# Reading a minibinder interface on a Clostridium thioredoxin domain

The surface covered by the binder, on a thioredoxin domain-containing protein from Clostridium, combined exposed aromatic side chains, neighbouring loops and a helix bearing positive charges. The binder was a minibinder of 85 residues.

Target sequence: MIDLTKGLSFNEYLEKQHQKYGDVQDKAYDETSLSEITKEEVKKLEKPVHAAVFTEGFCPDCIVTIPFIQRMAEENPNLKLHFMPRTGFETFLEEAVGDARIPTIITFDENMNPKGAYVETPKGLRDKMVGLSGDDKKALVVDYRAGKYNNLVEKDLLEIIL

Starting binder sequence: NEVDLSLLSPEERALYEEYEPLLEAYPEAAKEFFEERMGVGGYVDPREAAREAKTNPEARMALDYFMDILSYPGVREEIEERAAQ

Structure prediction before any mutation:
Amino acid sequence: MIDLTKGLSFNEYLEKQHQKYGDVQDKAYDETSLSEITKEEVKKLEKPVHAAVFTEGFCPDCIVTIPFIQRMAEENPNLKLHFMPRTGFETFLEEAVGDARIPTIITFDENMNPKGAYVETPKGLRDKMVGLSGDDKKALVVDYRAGKYNNLVEKDLLEIIL
Amino acid sequence: NEVDLSLLSPEERALYEEYEPLLEAYPEAAKEFFEERMGVGGYVDPREAAREAKTNPEARMALDYFMDILSYPGVREEIEERAAQ
Repeated sequence: MIDLTKGLSFNEYLEKQHQKYGDVQDKAYDETSLSEITKEEVKKLEKPVHAAVFTEGFCPDCIVTIPFIQRMAEENPNLKLHFMPRTGFETFLEEAVGDARIPTIITFDENMNPKGAYVETPKGLRDKMVGLSGDDKKALVVDYRAGKYNNLVEKDLLEIIL
Repeated sequence: NEVDLSLLSPEERALYEEYEPLLEAYPEAAKEFFEERMGVGGYVDPREAAREAKTNPEARMALDYFMDILSYPGVREEIEERAAQ
């Protein structure tokens, strides 16, 4: 059984990132907003959902993703976030989702039964990568990290929450 | 080592030292491998990142990300496969 009381709040997580990496995560969070459709959807959550958010501040994909789940929690207090380091949870992640990649967000219902998981990048982005050359994959990753596919992040996160 | 690894944990230093000969033997294959994972414009060489990491947060991020990628299973095999092509 995972112990979510070991997790940090978003503000505690941000403070830790400041100490090592400056304001990179802060800027990404400040610049991130949810679509109006996503805000409407997240407000529909009527029962508590706990999200274990496995994240490290050096990870560019975490920098992209963390702001979205945080903005969702700001729209609905039923979404409760627990920011977990990957260090010390590698075996748990491998058993739960097949590898220890980050970001990984695992959601649980009010009784702590598993609901869903978001692993690393949106499914729609991975679908776009099928058959691409190494150079085209690099270009797609650049576009993704620049926010071109934020809608795919929002979609996949809503799916594990609702 | 001439590379300043003082910011790395003992485990990270051991991992770097394990892989250093492979990275030196196949520098082009290693470069391609890390560019595909780290993305464009990042530090792909831990030596470059380590030189600035104590004072430059972006370099610190690159160093830590490099070590994270290096920690995944199958890295040696993938680099060797690229080198054989």

The binder's helix 4 lay across the target's Y21, F58 and P60, reaching toward R86 and R101. Its helix 2 and the following loop met the target helix carrying K138, V142 and R145. All structures were computed, and every effect on binding reflects a model's judgement of the predicted interface, not a measurement. Each variant was made from the running best and compared with it.

## The loop after helix 2 and the face of helix 4

V40A, in the binder's loop after helix 2, left predicted affinity essentially unchanged. Valine had rested against the target's V142, which the shorter alanine only grazed, so this hydrophobic contact seemed to contribute little. The starting design remained the running best.

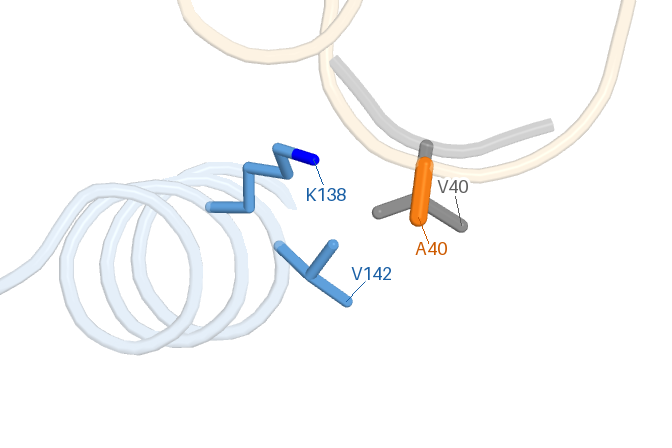
V40A beside the target's K138 and V142, with the old side chain gray, the new one orange and target residues blue. In every panel, a dashed line is a polar contact in that particular model; only those that persist from model to model count as bonds in the text.

Y65K in helix 4, together with Y72W in the loop beyond it, was predicted to be harmful and was dropped. Y65 had lain against the target's F58 and P60 and hydrogen-bonded to R145; lysine kept P60 but brought a positive charge near that arginine. Y72 had hydrogen-bonded to the target's R86 and leaned on R101, whereas tryptophan found no stable partner. Either replacement could have been responsible.

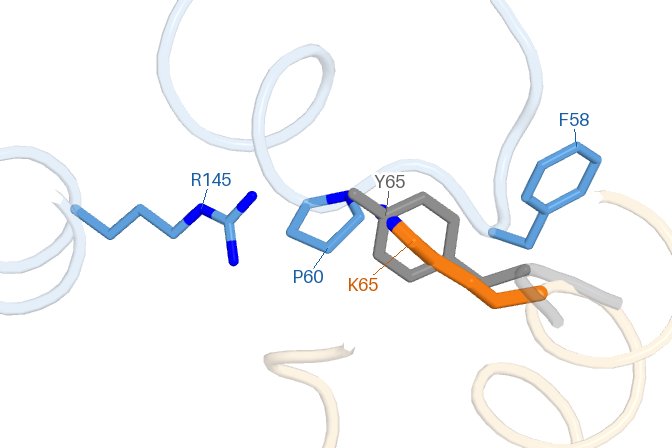
Y65K with the target's F58, P60 and R145.

A62Q, also in helix 4, was predicted to be harmless but offered no gain, and was not retained. Neither side chain consistently reached the target, which probably explained the tolerance.

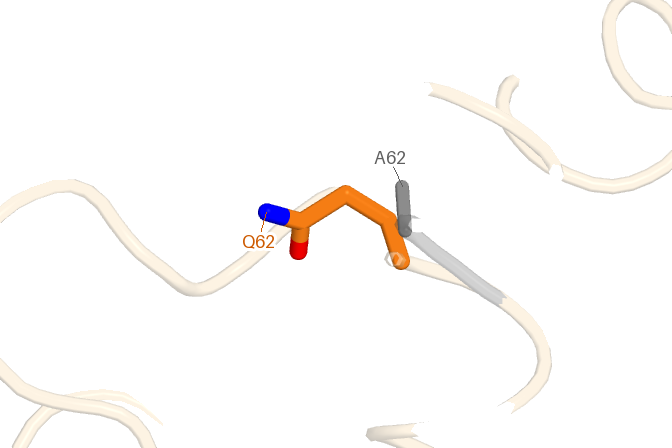
A62Q, with no target residue near enough to be drawn.

## Helix 2 beside the target's K138

The paired helix 2 replacements E35G and M38Q made little difference to predicted affinity. Glycine gave up a salt bridge to the target's K138. Glutamine kept the backbone hydrogen bond to the target's R145, settled against K138 and V141, and hydrogen-bonded to the K138 backbone. Loss and gain may have cancelled, or both may have been minor. Neither replacement was kept.

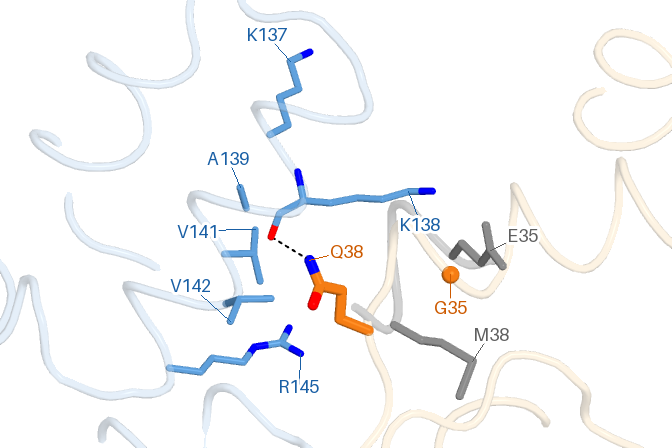
M38Q and E35G near the target's K138, V141, V142 and R145.

## Helix 4 across the target's Y21, F58 and R86

With D64Q, in helix 4, predicted affinity was much lower, and the variant was discarded. Aspartate had formed a salt bridge with the target's K20, hydrogen-bonded to Y21 and nestled against Y21 and F58. The longer, neutral glutamine retained only F58, suggesting that this site needed a short carboxylate.

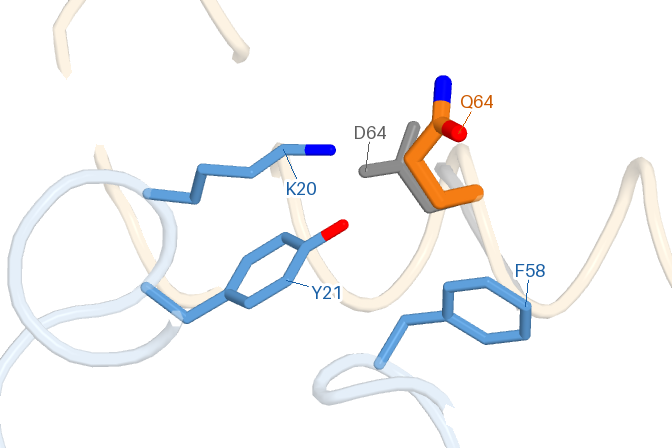
D64Q with the target's K20, Y21 and F58.

One turn along the helix, D68S was predicted to be neutral and was not adopted. Serine still touched the target's F58 but lost the salt bridge to R86, while the binder's S71 picked up a hydrogen bond to that arginine. The charge at position 68 appeared dispensable.

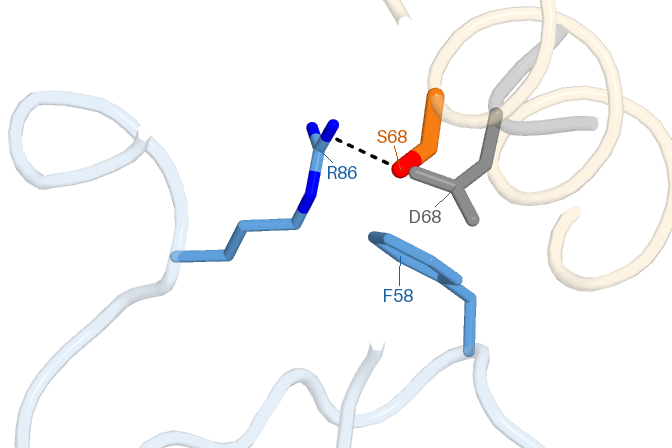
D68S with the target's F58 and R86.

Combining R37Y in helix 2 with D64N in helix 4 was expected to hurt severely, and the pair was rejected. Beforehand, R37 had only brushed the target's R145, while D64 engaged K20, Y21 and F58. The variant could not be placed reliably, so its contacts were unknown. Losing the carboxylate was a plausible cause, given D64Q, but R37Y could not be excluded.

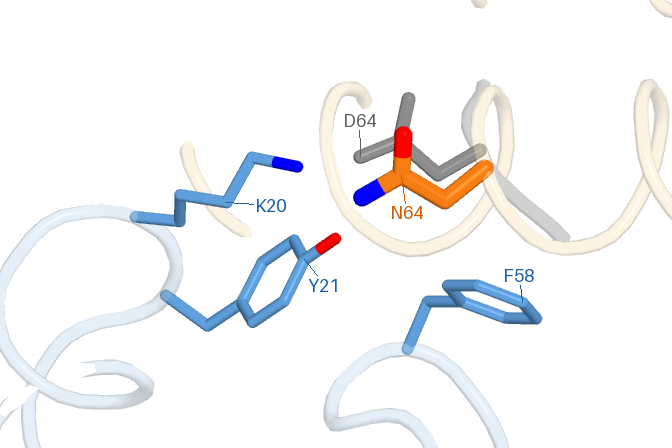
D64N laid onto the earlier design's pose, with the target's K20, Y21 and F58.

D68H gave higher predicted affinity and became the running best. In place of aspartate's salt bridge, the histidine ring lay against the target's R86, kept F58 and reached I102. Nearby, the binder's Y65 gained the target's C59, and the binder's S71 replaced Y72 as hydrogen-bond partner to R86. A flat ring probably filled this space better than aspartate or serine.

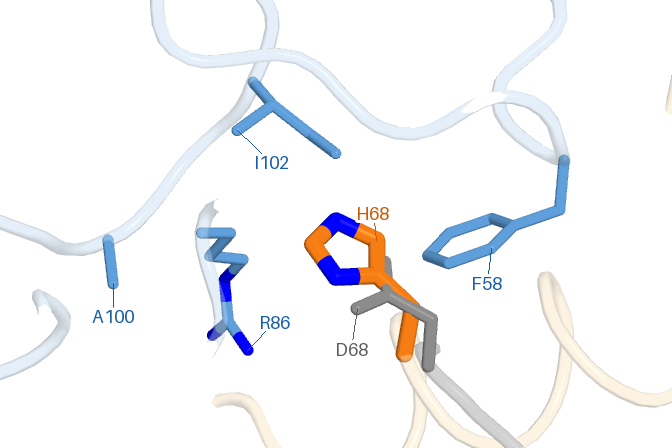
D68H among the target's F58, R86, A100 and I102.

D64T was predicted to be very harmful and was set aside. In the running best, aspartate hydrogen-bonded to the target's Y21 and pressed against both Y21 and F58. Threonine held only F58, and the binder's R60 also slipped off Y21. A small, branched alcohol apparently could not substitute for the carboxylate.

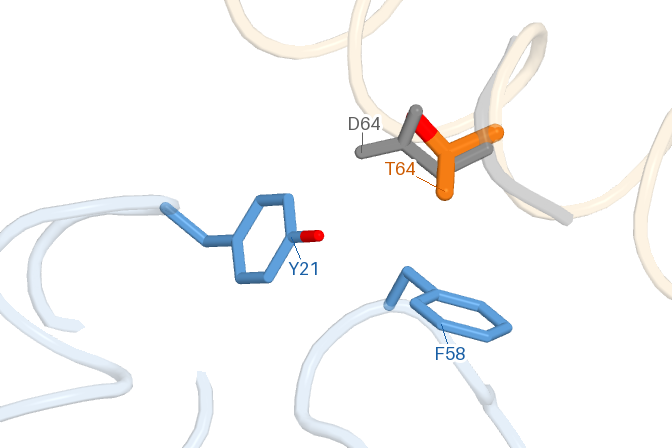
D64T with the target's Y21 and F58.

Predicted affinity fell sharply with M61A, another helix 4 replacement, so methionine stayed. Its flexible side chain had fitted among the target's Y21, V24, F58 and I63. No trustworthy pose emerged for the variant, but a methyl group would presumably have left this hydrophobic hollow largely empty.

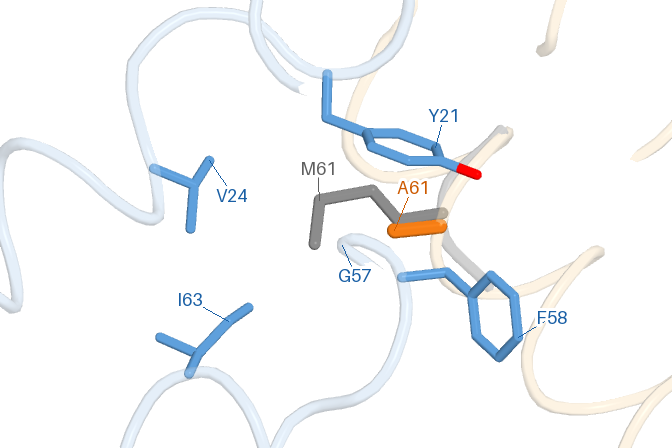
M61A laid onto the earlier design's pose, with the target's Y21, V24, F58 and I63.

Y65L was expected to hurt and was not carried forward. Leucine preserved contact with the target's F58 and P60 but lost tyrosine's contact with C59 and its hydrogen bond to R145. Hydrophobicity alone seemed insufficient here, without the ring's reach and hydroxyl group.

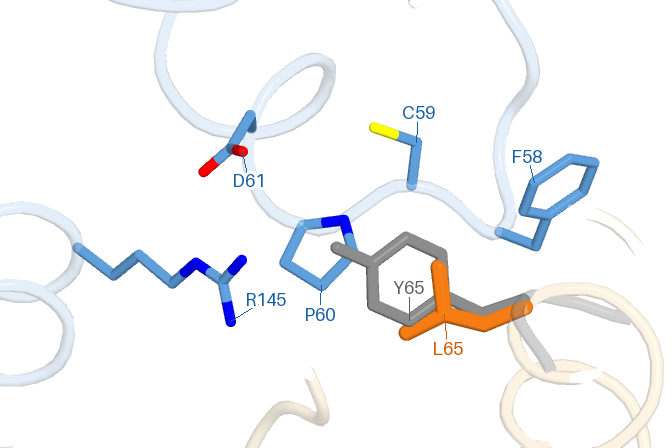
Y65L with the target's F58, C59, P60 and R145.

## The end of helix 4 and the target's R101 and I102

For Y72V, in the loop after helix 4, predicted affinity was lower, and tyrosine was retained. Both side chains touched the target's R101, so the direct contacts explained little. Elsewhere, the binder's Y65 lost the target's C59, and the binder's R37 came near the like-charged R101, hinting at a less favorable seating.

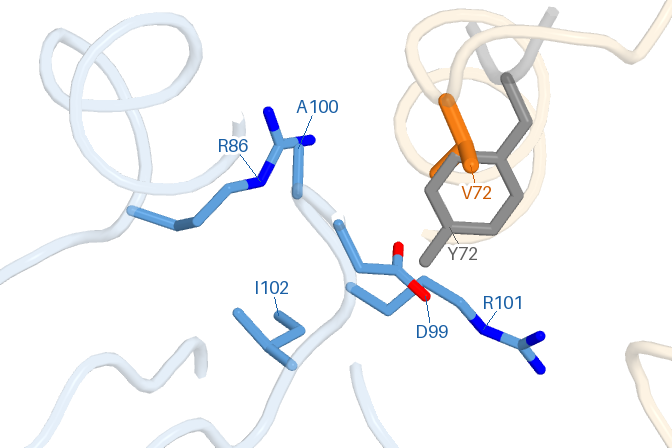
Y72V near the target's R86, R101 and I102.

Y72H was likewise predicted to be harmful and was dropped. Histidine traded contact with the target's R101 for a hydrogen bond to R86, and the binder's Y65 again lost the target's C59. The tyrosine may therefore have helped position the neighbouring helix.

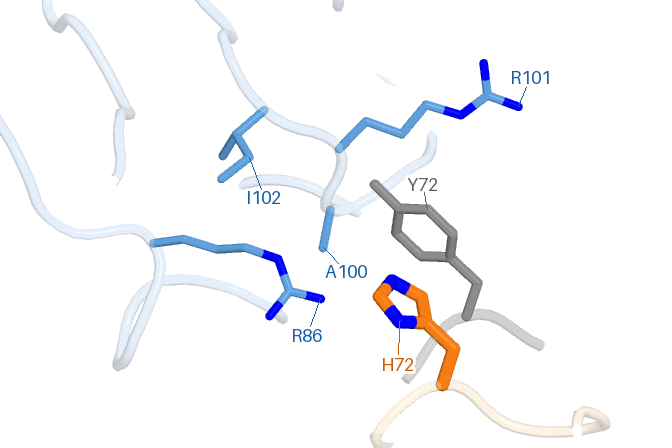
Y72H near the target's R86, R101 and I102.

H68Y, back in helix 4, was predicted to be helpful and became the running best. Tyrosine kept histidine's contacts with the target's F58, R86 and I102 and added a hydrogen bond to the I102 backbone. Its longer, hydroxyl-tipped ring probably allowed it both to fill the site and to reach that polar partner.

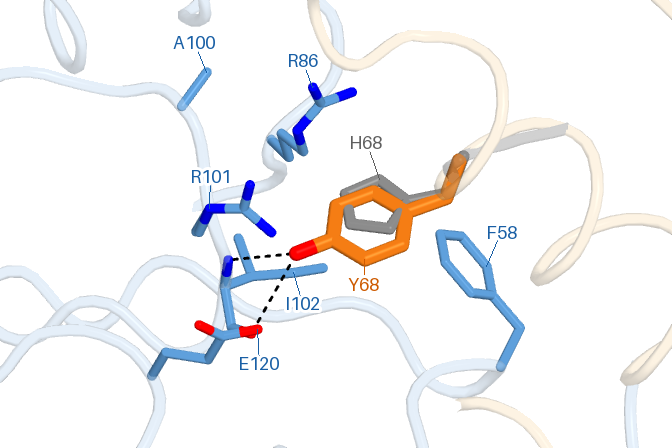
H68Y with the target's F58, R86, R101 and I102.

## The flanks of helix 2 and the face of helix 4

E36Q in helix 2 left predicted affinity about level and was not kept. Glutamate had touched the target's G134 and K138, while glutamine barely reached K138. Neither the charge nor these contacts seemed important.

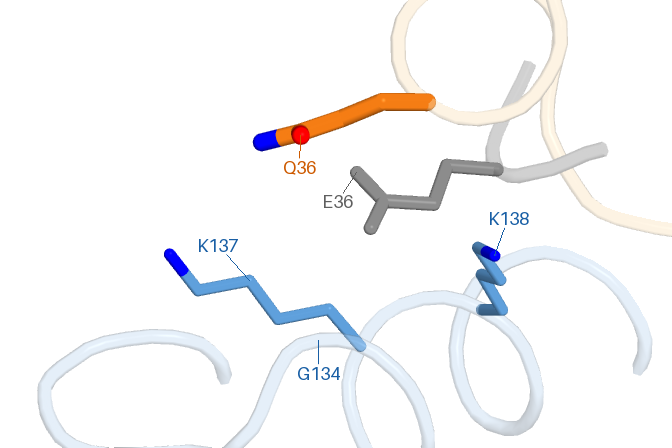
E36Q beside the target's G134, K137 and K138.

Y65V in helix 4 lowered predicted affinity and was rejected. Valine retained the target's F58 but lost C59, P60 and the hydrogen bond to R145; the binder's R37 also lost a backbone hydrogen bond to R145. Like leucine, valine appeared too short to span the site, and it had no hydroxyl to offer.

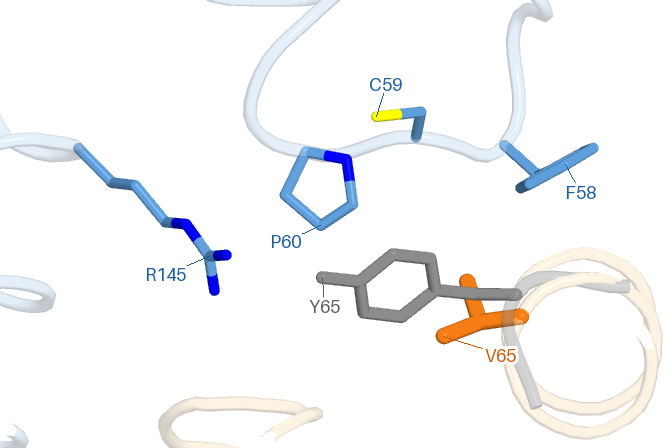
Y65V with the target's F58, C59, P60 and R145.

M38F in helix 2 and V40A in the adjoining loop were together expected to help, and both entered the running best. M38 had only skimmed the target's R145 in the preceding design, whereas F38 hydrogen-bonded to it through the backbone. Position 40 moved from the target's V142 to K138, touching it and forming a hydrogen bond between the two backbones. The binder's E32 also gained a salt bridge to K138.

The segment seemed to have settled differently against the target helix. V40A had been neutral in the starting design, but M38F was never tried alone, so the credit could not be divided.

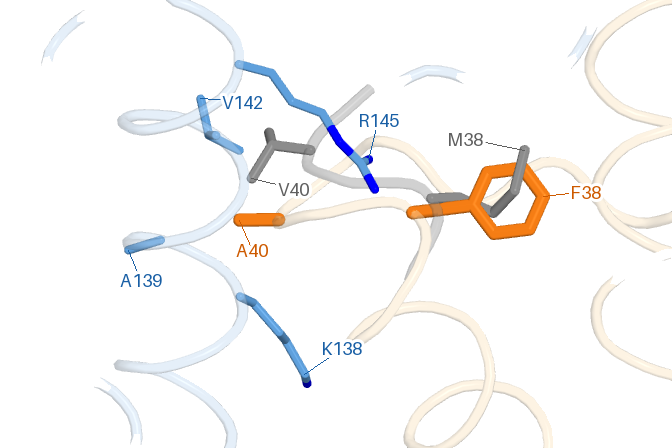
V40A and M38F beside the target's K138, V142 and R145.

Y68T in helix 4 was predicted to be harmful, so tyrosine stayed. Threonine still met the target's F58 and R86 but lost both the contact and the hydrogen bond with I102. The binder's A40 also lost its backbone hydrogen bond to the target's K138. Reaching I102 plausibly distinguished the rings from the short side chains tried here.

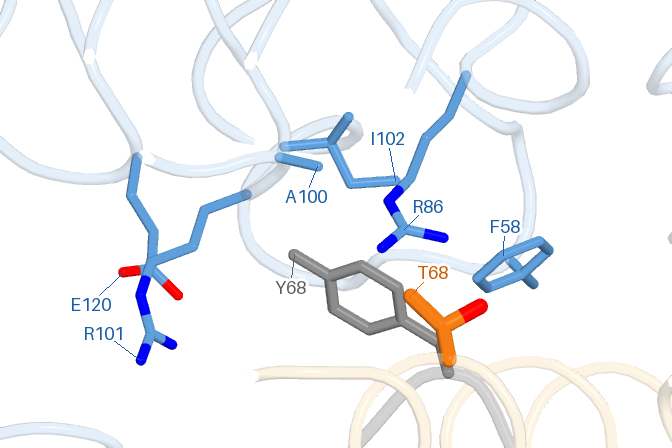
Y68T with the target's F58, R86, R101 and I102.

## The whole interface

The overall best design carried M38F, V40A and D68Y, the last reached by way of histidine. Its predicted affinity was much higher than that of the starting design, and its interface was modelled with confidence.

Final binder sequence: NEVDLSLLSPEERALYEEYEPLLEAYPEAAKEFFEERFGAGGYVDPREAAREAKTNPEARMALDYFMYILSYPGVREEIEERAAQ

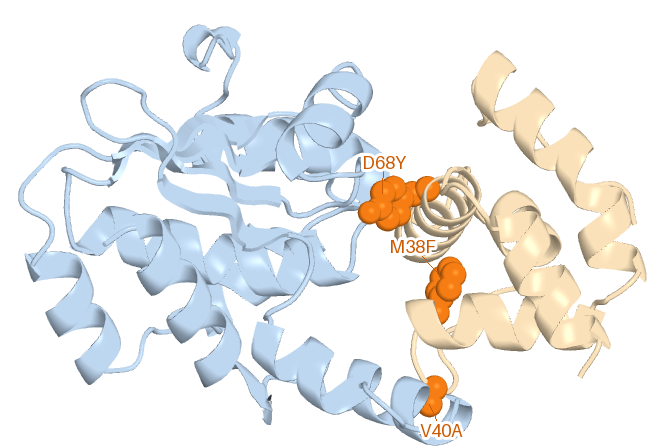
The final complex, with the target pale blue, the binder pale orange and side chains that differ from the start shown as orange spheres.

The predictions favored an interface carried by the binder's helix 4 around the target's F58. Binder position 61 called for a sizeable hydrophobic side chain, here methionine, against the target's Y21, V24 and F58. Position 64 called for aspartate, hydrogen-bonded to the target's Y21. Tyrosine was preferred at 65, spanning the target's F58, C59 and P60 to reach R145, and at 72, against the target's R101. Position 68 favored a ring extending to the target's I102, best of all a tyrosine that also bonded to its backbone.

Along the target's K138 and R145, the predictions favored F38 with A40 in the binder, a pairing accompanied by backbone hydrogen bonds. Binder positions 36 and 62 tolerated glutamine. The choices to avoid, by these predictions, were alanine at 61, neutral substitutes for D64, aliphatic side chains at 65, short ones at 68, and valine or histidine at 72.